# Side-chain swaps in a minibinder against a Cellulosilyticum bacteriocin immunity protein

The target was a bacteriocin immunity protein from Cellulosilyticum, possibly one domain of it.

Target sequence: MKLSENPAFQGVDQDFVSRLETILSSANYKSNVEILGLLMAISNEANQKNIPFTPEMQLAILQYFKSQLPKNQRGQFDALVKMLSSKKGF

Starting binder sequence: MNLFRFLNEGYPIFAKMFDRFKDKDPDEITVDDLDEDIDDEFLKEFDEEEKKIVRFLKRQLKEYLKEHGSLKSFIDLFRKFA

Backbone model:
Amino acid sequence: MKLSENPAFQGVDQDFVSRLETILSSANYKSNVEILGLLMAISNEANQKNIPFTPEMQLAILQYFKSQLPKNQRGQFDALVKMLSSKKGF
Amino acid sequence: MNLFRFLNEGYPIFAKMFDRFKDKDPDEITVDDLDEDIDDEFLKEFDEEEKKIVRFLKRQLKEYLKEHGSLKSFIDLFRKFA
């Protein structure tokens, strides 16, 4: 499923969404810190463009990114997301 | 949401951490440099939740450096969106 088709991005600048999809689908991600740095940079760009980075968008981005990972890396990604979503984990 | 707060607040923290290394070649940054430059004095600038973010990011950078031998690829990726 394309990111642009996700309801979380309704009303969002389509140039931003298209660029985001390209970045998430084309990058070679091997480590947790590379994933985090990319997501933080996307969040920063959204802030600079006054695009709200809502929880719905965050979830959609994470699920899309997971779908682009090899199957053997998806469990590690899920653990990272759970750790970042926990109040006590941070 | 902790993830939302982490992503929105983490970028300026991460940028501040890398600003400590702005005079160093990314290929030459070591685990010891991370420990020396991101230390208890640096952490004093942050509240308790932000300190958790700094400690987490420092740990992730150390793991990256041990795995890849250099921070250059990561720093280049991060700066692409700055």
């Amino acid at each position: 499923m394309k990111l642009s088709e996700n309801p979380a991005f309704q009303g969002v600048d389509q140039d931003f969404v298209s660029r985001l999809e390209t970045i998430l689908s084309s990058a070679n991600y091997k480590s947790n810190v590379e994933i985090l740095g990319l997501l933080m940079a996307i969040s920063n760009e959204a802030n600079q463009k006054n695009i709200p980075f809502t929880p719905e968008m965050q979830l959609a981005i994470l699920q899309y990114f997971k779908s682009q990972l090899p199957k053997n890396q998806r469990g590690q990604f899920d653990a990272l997301v759970k750790m970042l979503s926990s109040k006590k984990g941070f | 949401m902790n993830l939302f707060r982490f992503l929105n607040e983490g970028y300026p923290i991460f940028a501040k951490m890398f600003d400590r290394f702005k005079d160093k070649d990314p290929d030459e940054i070591t685990v010891d440099d991370l420990d020396e430059d991101i230390d208890d004095e640096f952490l004093k600038e942050f509240d308790e939740e932000e300190k958790k973010i700094v400690r987490f990011l420092k740990r992730q950078l150390k793991e990256y450096l041990k795995e890849h031998g250099s921070l250059k690829s990561f720093i280049d990726l991060f700066r692409k969106f700055a």

All structures and outcomes described here were predicted by computation, and none was tested experimentally.

## Trial 1: serine in place of Phe4 and Phe78, aspartate in place of Ile53

Binder Phe4 rested against target Gln58, while Ile53 and Phe78 grazed target Phe90 and Gly37, respectively. When these swaps were introduced, the predicted complex was weaker, and the starting design remained the current lead. The variant could not be placed reliably on the target. Replacing three hydrophobic side chains with polar ones may have undermined the interface or the binder's own packing.

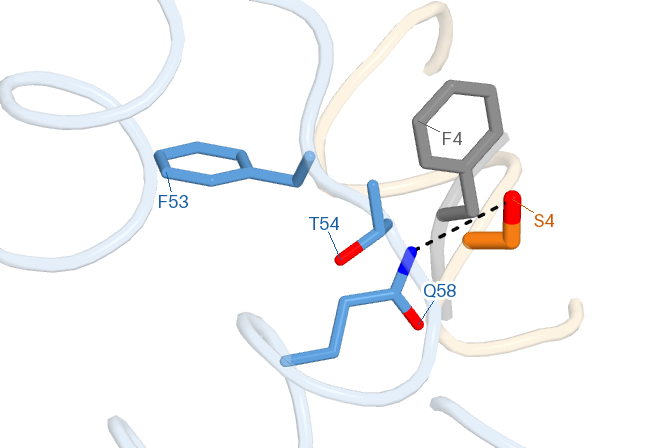
Serine in place of Phe4, near target Phe53 and Gln58, with the old side chain gray, the new one orange and target residues blue. These views use one predicted model apiece and draw its polar contacts as dashes; the text goes by what most predictions agree on, which may be fewer bonds.

## Trial 2: arginine in place of Phe56, aspartate in place of Glu67

Binder Phe56 lay against target Leu36, Met83, Leu84 and Phe90; binder Glu67 had no consistent partner. Relative to the current lead, the swaps seemed to disfavor predicted complex formation and were dropped. No dependable binding geometry emerged, plausibly because charged arginine suited that hydrophobic patch poorly.

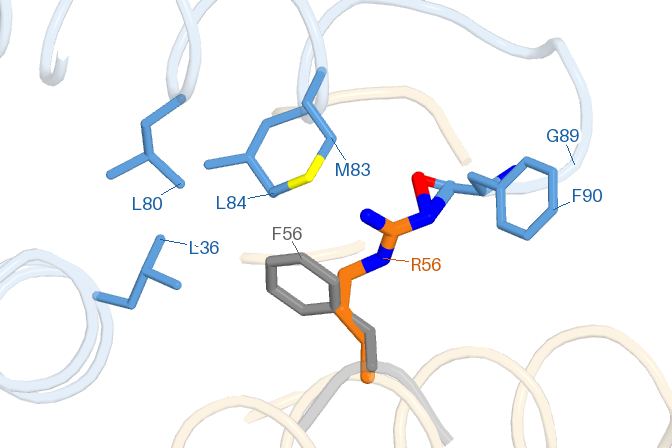
Arginine in place of Phe56, with target Leu36, Met83, Leu84 and Phe90.

## Trial 3: phenylalanine in place of Leu3, valine in place of Phe4, isoleucine in place of Leu7

In the binder's first helix, Leu3 touched target Leu62 and Leu84, Phe4 touched target Gln58, and Leu7 touched target Leu39, Phe53 and Gln58. Modelled binding was essentially unaffected by these swaps, which were not kept.

Phe3 retained both partners but lost a backbone hydrogen bond to target Leu84. Val4 added target Pro55, and Ile7 exchanged target Gln58 for Met40. This helix face apparently tolerated some reshaping while it stayed hydrophobic.

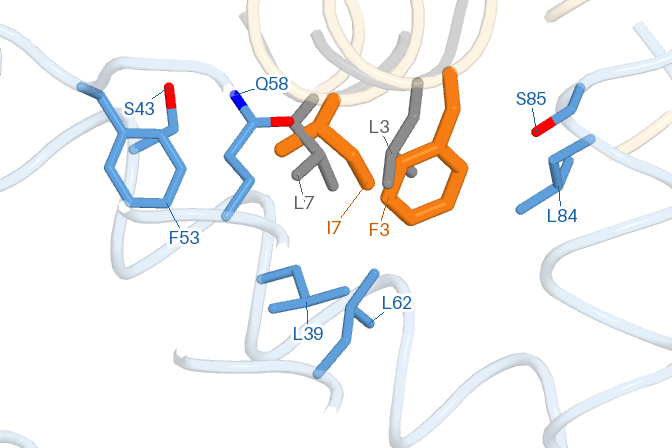
Phenylalanine in place of Leu3 and isoleucine in place of Leu7, with target Leu39, Phe53, Leu62 and Leu84.

## Trial 4: glutamine in place of Asn2, tryptophan in place of Phe4

Binder Asn2 and Phe4 contacted target Ser85 and Gln58, respectively. The swaps appeared to improve predicted binding, and the variant became the current lead.

Gln2 stayed on target Ser85, whereas Trp4 spread across target Ser43, Phe53, Gln58, Ile61 and Leu62. Binder Asn8 also gained a hydrogen bond to target Asn47. The larger indole ring probably filled space that phenylalanine had left open, although neither swap was tested alone.

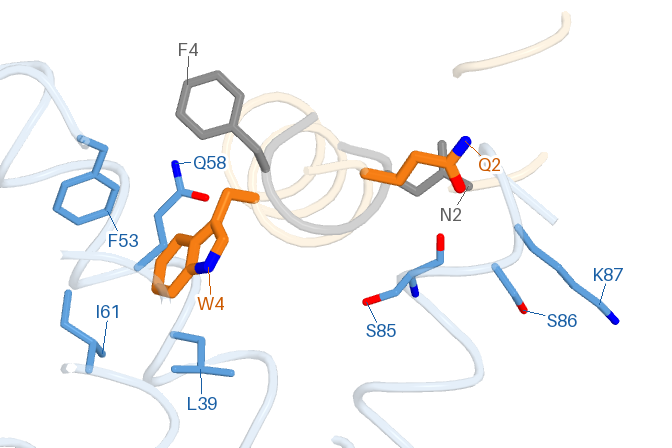
Tryptophan in place of Phe4 and glutamine in place of Asn2, with target Phe53, Gln58, Ile61 and Ser85.

## Trial 5: arginine in place of Tyr11, tyrosine in place of Phe81

Binder Tyr11 covered target Met40, Ala41 and Asn44, and binder Phe81 met target Ile23 and Leu38. The computed verdict was an equivalent binder, so the current lead stood. Arg11 kept target Met40 and Asn44, binder Ala82 picked up target Ala41, and Tyr81 preserved the old ring's contacts. Arginine's long side chain may have partly substituted for the lost ring.

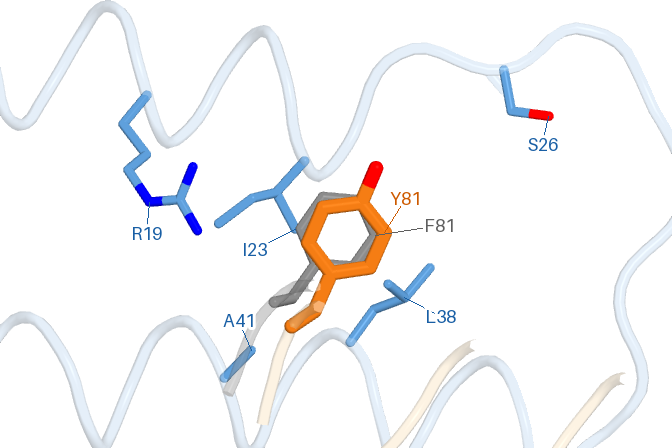
Tyrosine in place of Phe81, with target Ile23 and Leu38.

## Trial 6: tryptophan in place of Leu57, alanine in place of Leu61, tyrosine in place of Phe81

Binder Leu57 contacted target Met40, Leu61 grazed target Val33, and Phe81 met target Ile23 and Leu38. Checked in silico, the combination looked like a large downgrade and was discarded. No reliable complex was obtained. Since Tyr81 had been tolerated in trial 5, suspicion fell on the binder's fourth helix, where tryptophan could have caused crowding and alanine a cavity.

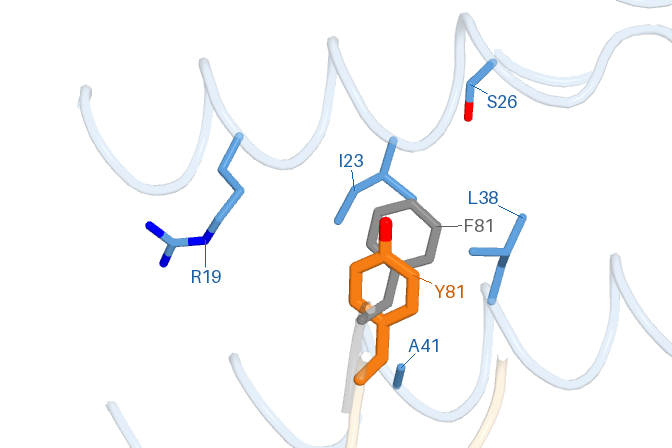
Tyrosine in place of Phe81, with target Arg19, Ile23 and Leu38.

## Trial 7: serine in place of Met1, arginine in place of Lys52

Binder Met1 brushed target Gln58, and binder Lys52 leaned on target Phe90. When these swaps were introduced, the predicted complex was much tighter, and both entered the current lead.

Ser1 remained marginal, while Arg52 hydrogen-bonded to the backbone of target Phe90. Arginine's guanidinium group offers several donors and may have suited this end of the target chain, but its contribution was not separated from that of Ser1.

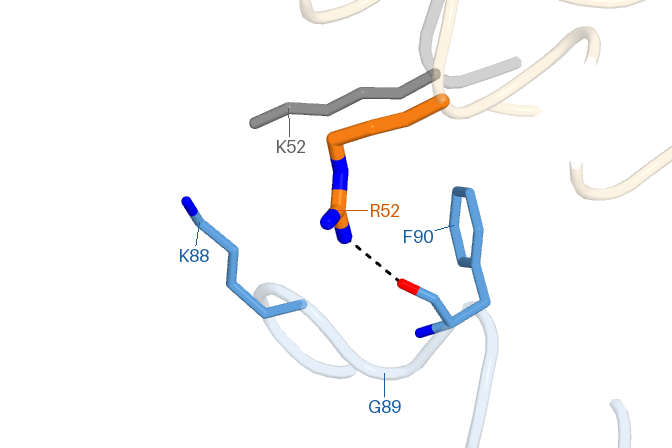
Arginine in place of Lys52, with target Lys88, Gly89 and Phe90.

## Trial 8: lysine in place of Tyr11, methionine in place of Leu61

Binder Tyr11 covered target Met40, Ala41 and Asn44, hydrogen-bonding to the last, and binder Leu61 touched target Val33. Relative to the current lead, the swaps seemed to strongly disfavor modelled complex formation and were rejected. The variant's position was uncertain. Lysine lacks the flat group shared by tyrosine and the tolerated arginine, but losing branched Leu61 could also have mattered.

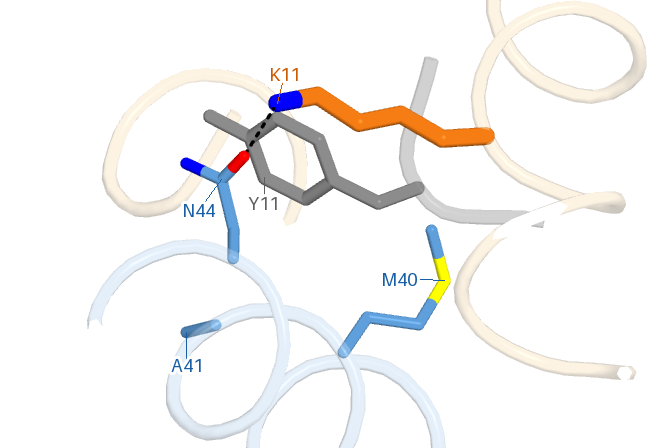
Lysine in place of Tyr11, with target Met40, Ala41 and Asn44.

## Trial 9: glutamate in place of Gln60, tryptophan in place of Phe78

Binder Gln60 and Phe78 sat against target Val33 and Gly37, respectively. Predicted binding was about the same with these swaps, and the current lead stayed. Both new residues kept the old partners, so the larger ring apparently added little. Binder Arg52 lost its hydrogen bond to target Phe90 without evident net cost, suggesting that this bond alone did not explain trial 7.

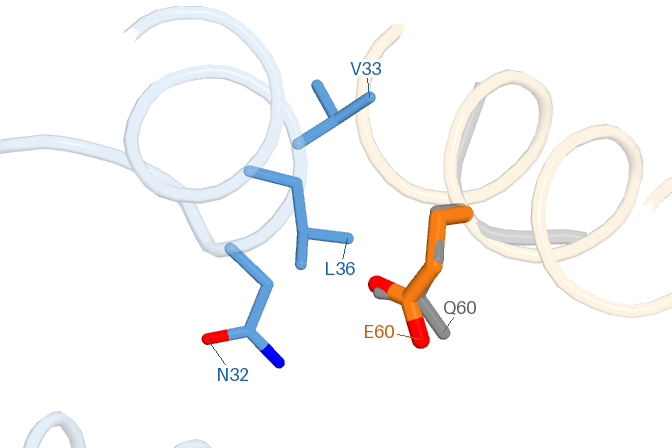
Glutamate in place of Gln60, with target Asn32, Val33 and Leu36.

## Trial 10: tyrosine in place of Gln2, glutamate in place of Asp40 and Gln60

Binder Gln2 touched target Ser85 and hydrogen-bonded to the backbone of target Lys87. Binder Asp40 made no lasting contact, and Gln60 met target Val33. The swaps appeared to impair predicted binding severely and were dropped.

Tyr2 lay against target Ser85 and Lys87 without the hydrogen bond, Glu60 added target Asn32, and Glu40 remained unengaged. Binder Arg52 again lost its bond. These modest shifts did not explain so large a decline.

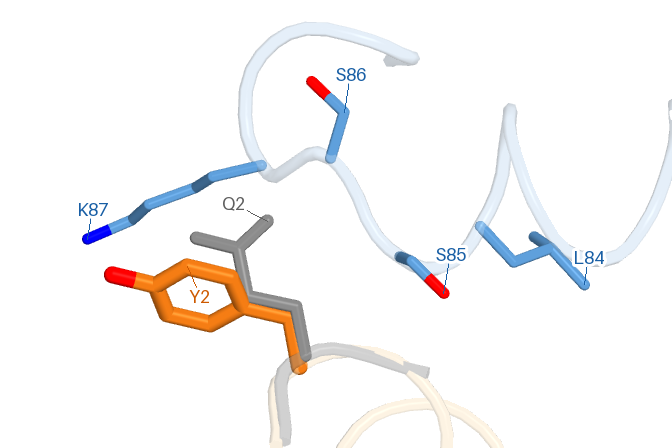
Tyrosine in place of Gln2, with target Ser85 and Lys87.

## Trial 11: tyrosine in place of Gln2, tryptophan in place of Leu7, isoleucine in place of Arg52

Binder Gln2 and Arg52 hydrogen-bonded to the target backbone at Lys87 and Phe90, respectively, while binder Leu7 touched target Leu39 and Met40. The computed verdict was a greatly impaired binder, and nothing was carried forward.

Tyr2 engaged target Lys87 and Phe90, and Ile52 touched that phenylalanine without hydrogen bonding. Trp7 reached target Phe53, Gln58, Ile61 and Leu62, while binder Trp4 lost target Ser43 and Phe53. The two tryptophans may have competed for one site, and removing arginine could have added to the cost.

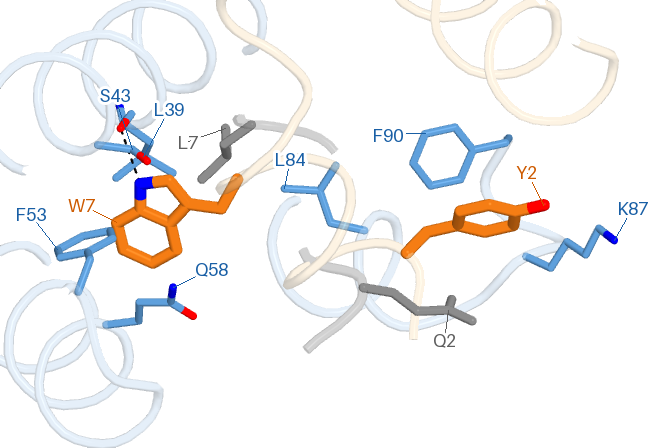
Tryptophan in place of Leu7 and tyrosine in place of Gln2, with target Leu39, Phe53, Lys87 and Phe90.

## Trial 12: glycine in place of Ser73, tryptophan in place of Phe78, tyrosine in place of Phe81

In the binder's fifth helix, Ser73 had no regular partner, Phe78 covered target Gly37, and Phe81 met target Ile23 and Leu38. Checked in silico, the combination looked like an upgrade and became the current lead.

Both rings kept their partners, and Gly73 just reached target Glu34, so the contacts offered no clear explanation. Each aromatic swap had appeared in a neutral trial, leaving glycine or the combination as possible causes.

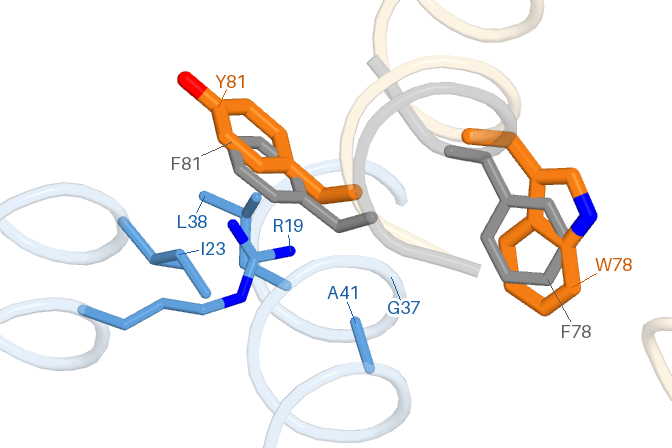
Tyrosine in place of Phe81 and tryptophan in place of Phe78, with target Ile23, Gly37 and Leu38.

## Trial 13: asparagine in place of Ser1, glutamine in place of Glu67

Binder Ser1 skimmed target Gln58, and binder Glu67 skimmed target Tyr29 and Ser31. When these swaps were introduced, the predicted complex was hardly different, and neither was retained. Asn1 kept its faint contact and Gln67 had no persistent one, consistent with both positions being peripheral.

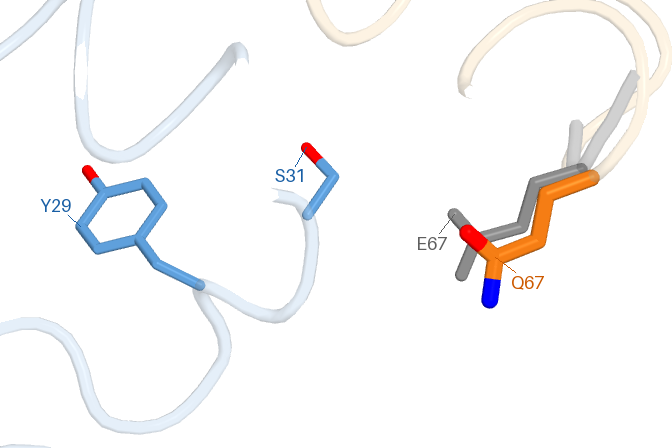
Glutamine in place of Glu67, with target Tyr29 and Ser31.

## Trial 14: arginine in place of Gln60 and Phe74

Binder Gln60 and Phe74 both bordered target Val33. Relative to the current lead, the swaps seemed to strongly disfavor predicted complex formation and were discarded. No trustworthy arrangement was found. Two positive charges around a hydrophobic valine were probably costly, and losing the ring may have loosened the binder's fold.

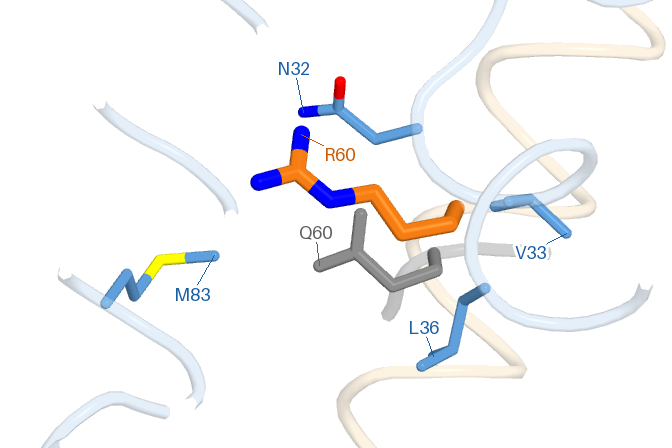
Arginine in place of Gln60, with target Asn32, Val33 and Leu36.

## Trial 15: tyrosine in place of Phe6, glycine in place of Glu67

Binder Phe6 nestled among target Met40, Leu84 and Phe90, while binder Glu67 skimmed target Tyr29 and Ser31. Modelled binding was diminished by these swaps, so the current lead stood.

Tyr6 lost target Met40, and target Phe90 lost both its hydrogen bond from binder Arg52 and its contact with binder Ile53. A hydroxyl may have fitted this nonpolar site poorly, or glycine may have destabilized the binder's fourth helix.

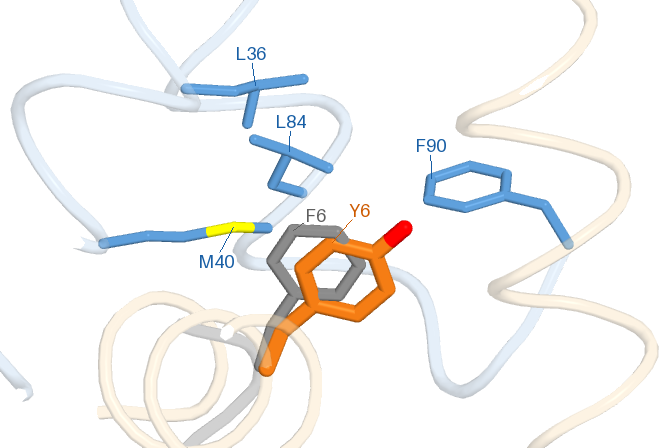
Tyrosine in place of Phe6, with target Met40, Leu84 and Phe90.

## Trial 16: histidine in place of Leu3, leucine in place of Phe74

Binder Leu3 contacted target Leu62, Val81 and Leu84, and binder Phe74 contacted target Val33. The swaps appeared to impair computed binding greatly and were rejected.

His3 exchanged target Val81 for Ser85, and Leu74 added target Glu34. Despite some gains elsewhere, binder Trp4 lost target Leu62 and binder Phe56 lost target Leu84. Polar histidine plausibly disturbed this hydrophobic cluster, although Leu74 could have contributed.

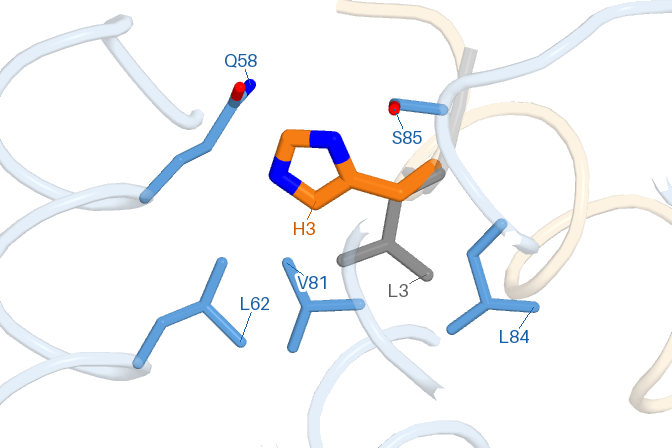
Histidine in place of Leu3, with target Leu62, Val81 and Leu84.

## Trial 17: tyrosine in place of Gln2, glutamate in place of Gln60, phenylalanine in place of Tyr64

Binder Gln2 touched target Ser85, and Gln60 touched target Val33. Binder Tyr64 lay over target Ser31, Val33 and Glu34, hydrogen-bonding to the last. The predicted verdict was an equivalent binder, and the swaps were not adopted.

Phe64 kept the packing without the bond, and Glu60 kept its partner. Tyr2 formed a backbone hydrogen bond with target Ser85 and touched target Ser86, Lys87 and Phe90. Target Lys87 gained a salt bridge with binder Glu49 but approached the like-charged binder Arg5. Gains and losses may have cancelled.

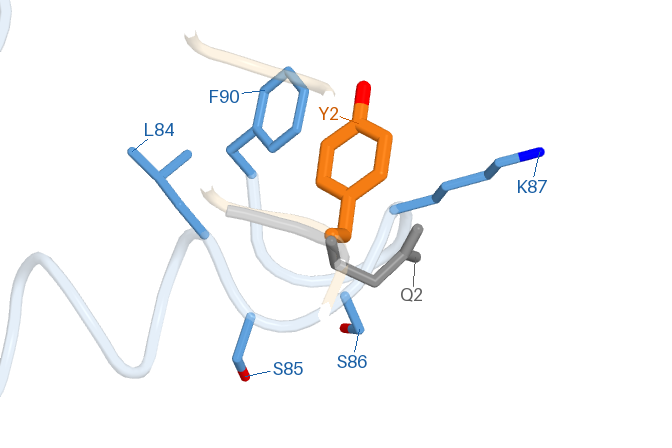
Tyrosine in place of Gln2, with target Ser85, Ser86, Lys87 and Phe90.

## Trial 18: glutamate in place of Phe6 and Leu57, tyrosine in place of Phe56

Binder Phe6, Phe56 and Leu57 together covered target Leu36, Met40, Met83, Leu84 and Phe90. Checked in silico, the swaps looked like a large downgrade and were dropped. The variant had no well-defined placement, probably because burying two carboxylates and a hydroxyl against nonpolar side chains was unfavorable.

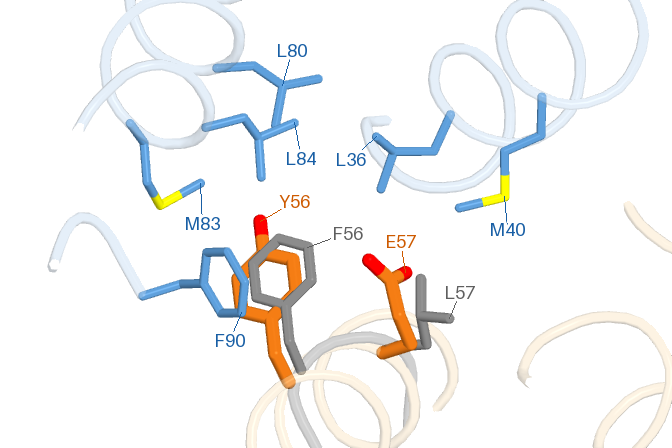
Tyrosine in place of Phe56 and glutamate in place of Leu57, overlaid on the current lead's pose, with target Leu36, Met40, Leu84 and Phe90.

## The final design and what the target favored

The best design came from trial 12 and was predicted to bind far better than the start, with a confidently modelled interface. It carried the new residues Ser1, Gln2, Trp4, Arg52, Gly73, Trp78 and Tyr81.

Final binder sequence: SQLWRFLNEGYPIFAKMFDRFKDKDPDEITVDDLDEDIDDEFLKEFDEEEKRIVRFLKRQLKEYLKEHGSLKGFIDLWRKYA

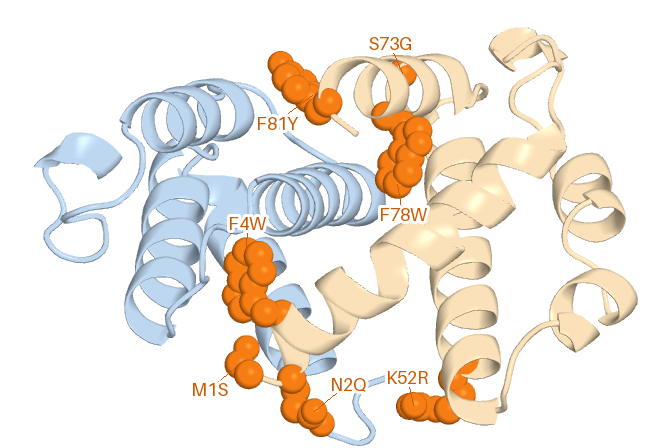
The whole final complex, with the target pale blue, the binder pale orange and side chains that differ from the start as orange spheres.

The predictions favored a largely hydrophobic face built from the binder's first, fourth and fifth helices. A large aromatic at binder position 4 suited the site around target Phe53, Ile61 and Leu62, with a smaller aliphatic neighbor at position 7. Nonpolar binder Leu3, Phe6, Phe56 and Leu57 covered the patch around target Met40, Leu84 and Phe90. Rings at binder positions 14, 64, 74, 78 and 81 lined the target helix bearing Val33, Gly37 and Leu38.

The preferred polar contacts joined binder Asn8 to target Ser43 and Asn47, Tyr11 to target Asn44, and Arg52 to the backbone of target Phe90. Because swaps always came in groups, individual preferences remained inferences. The predictions argued against variants that put charged or polar groups at binder positions 3, 6, 56, 57 or 74, placed a second tryptophan at position 7, or replaced Leu61.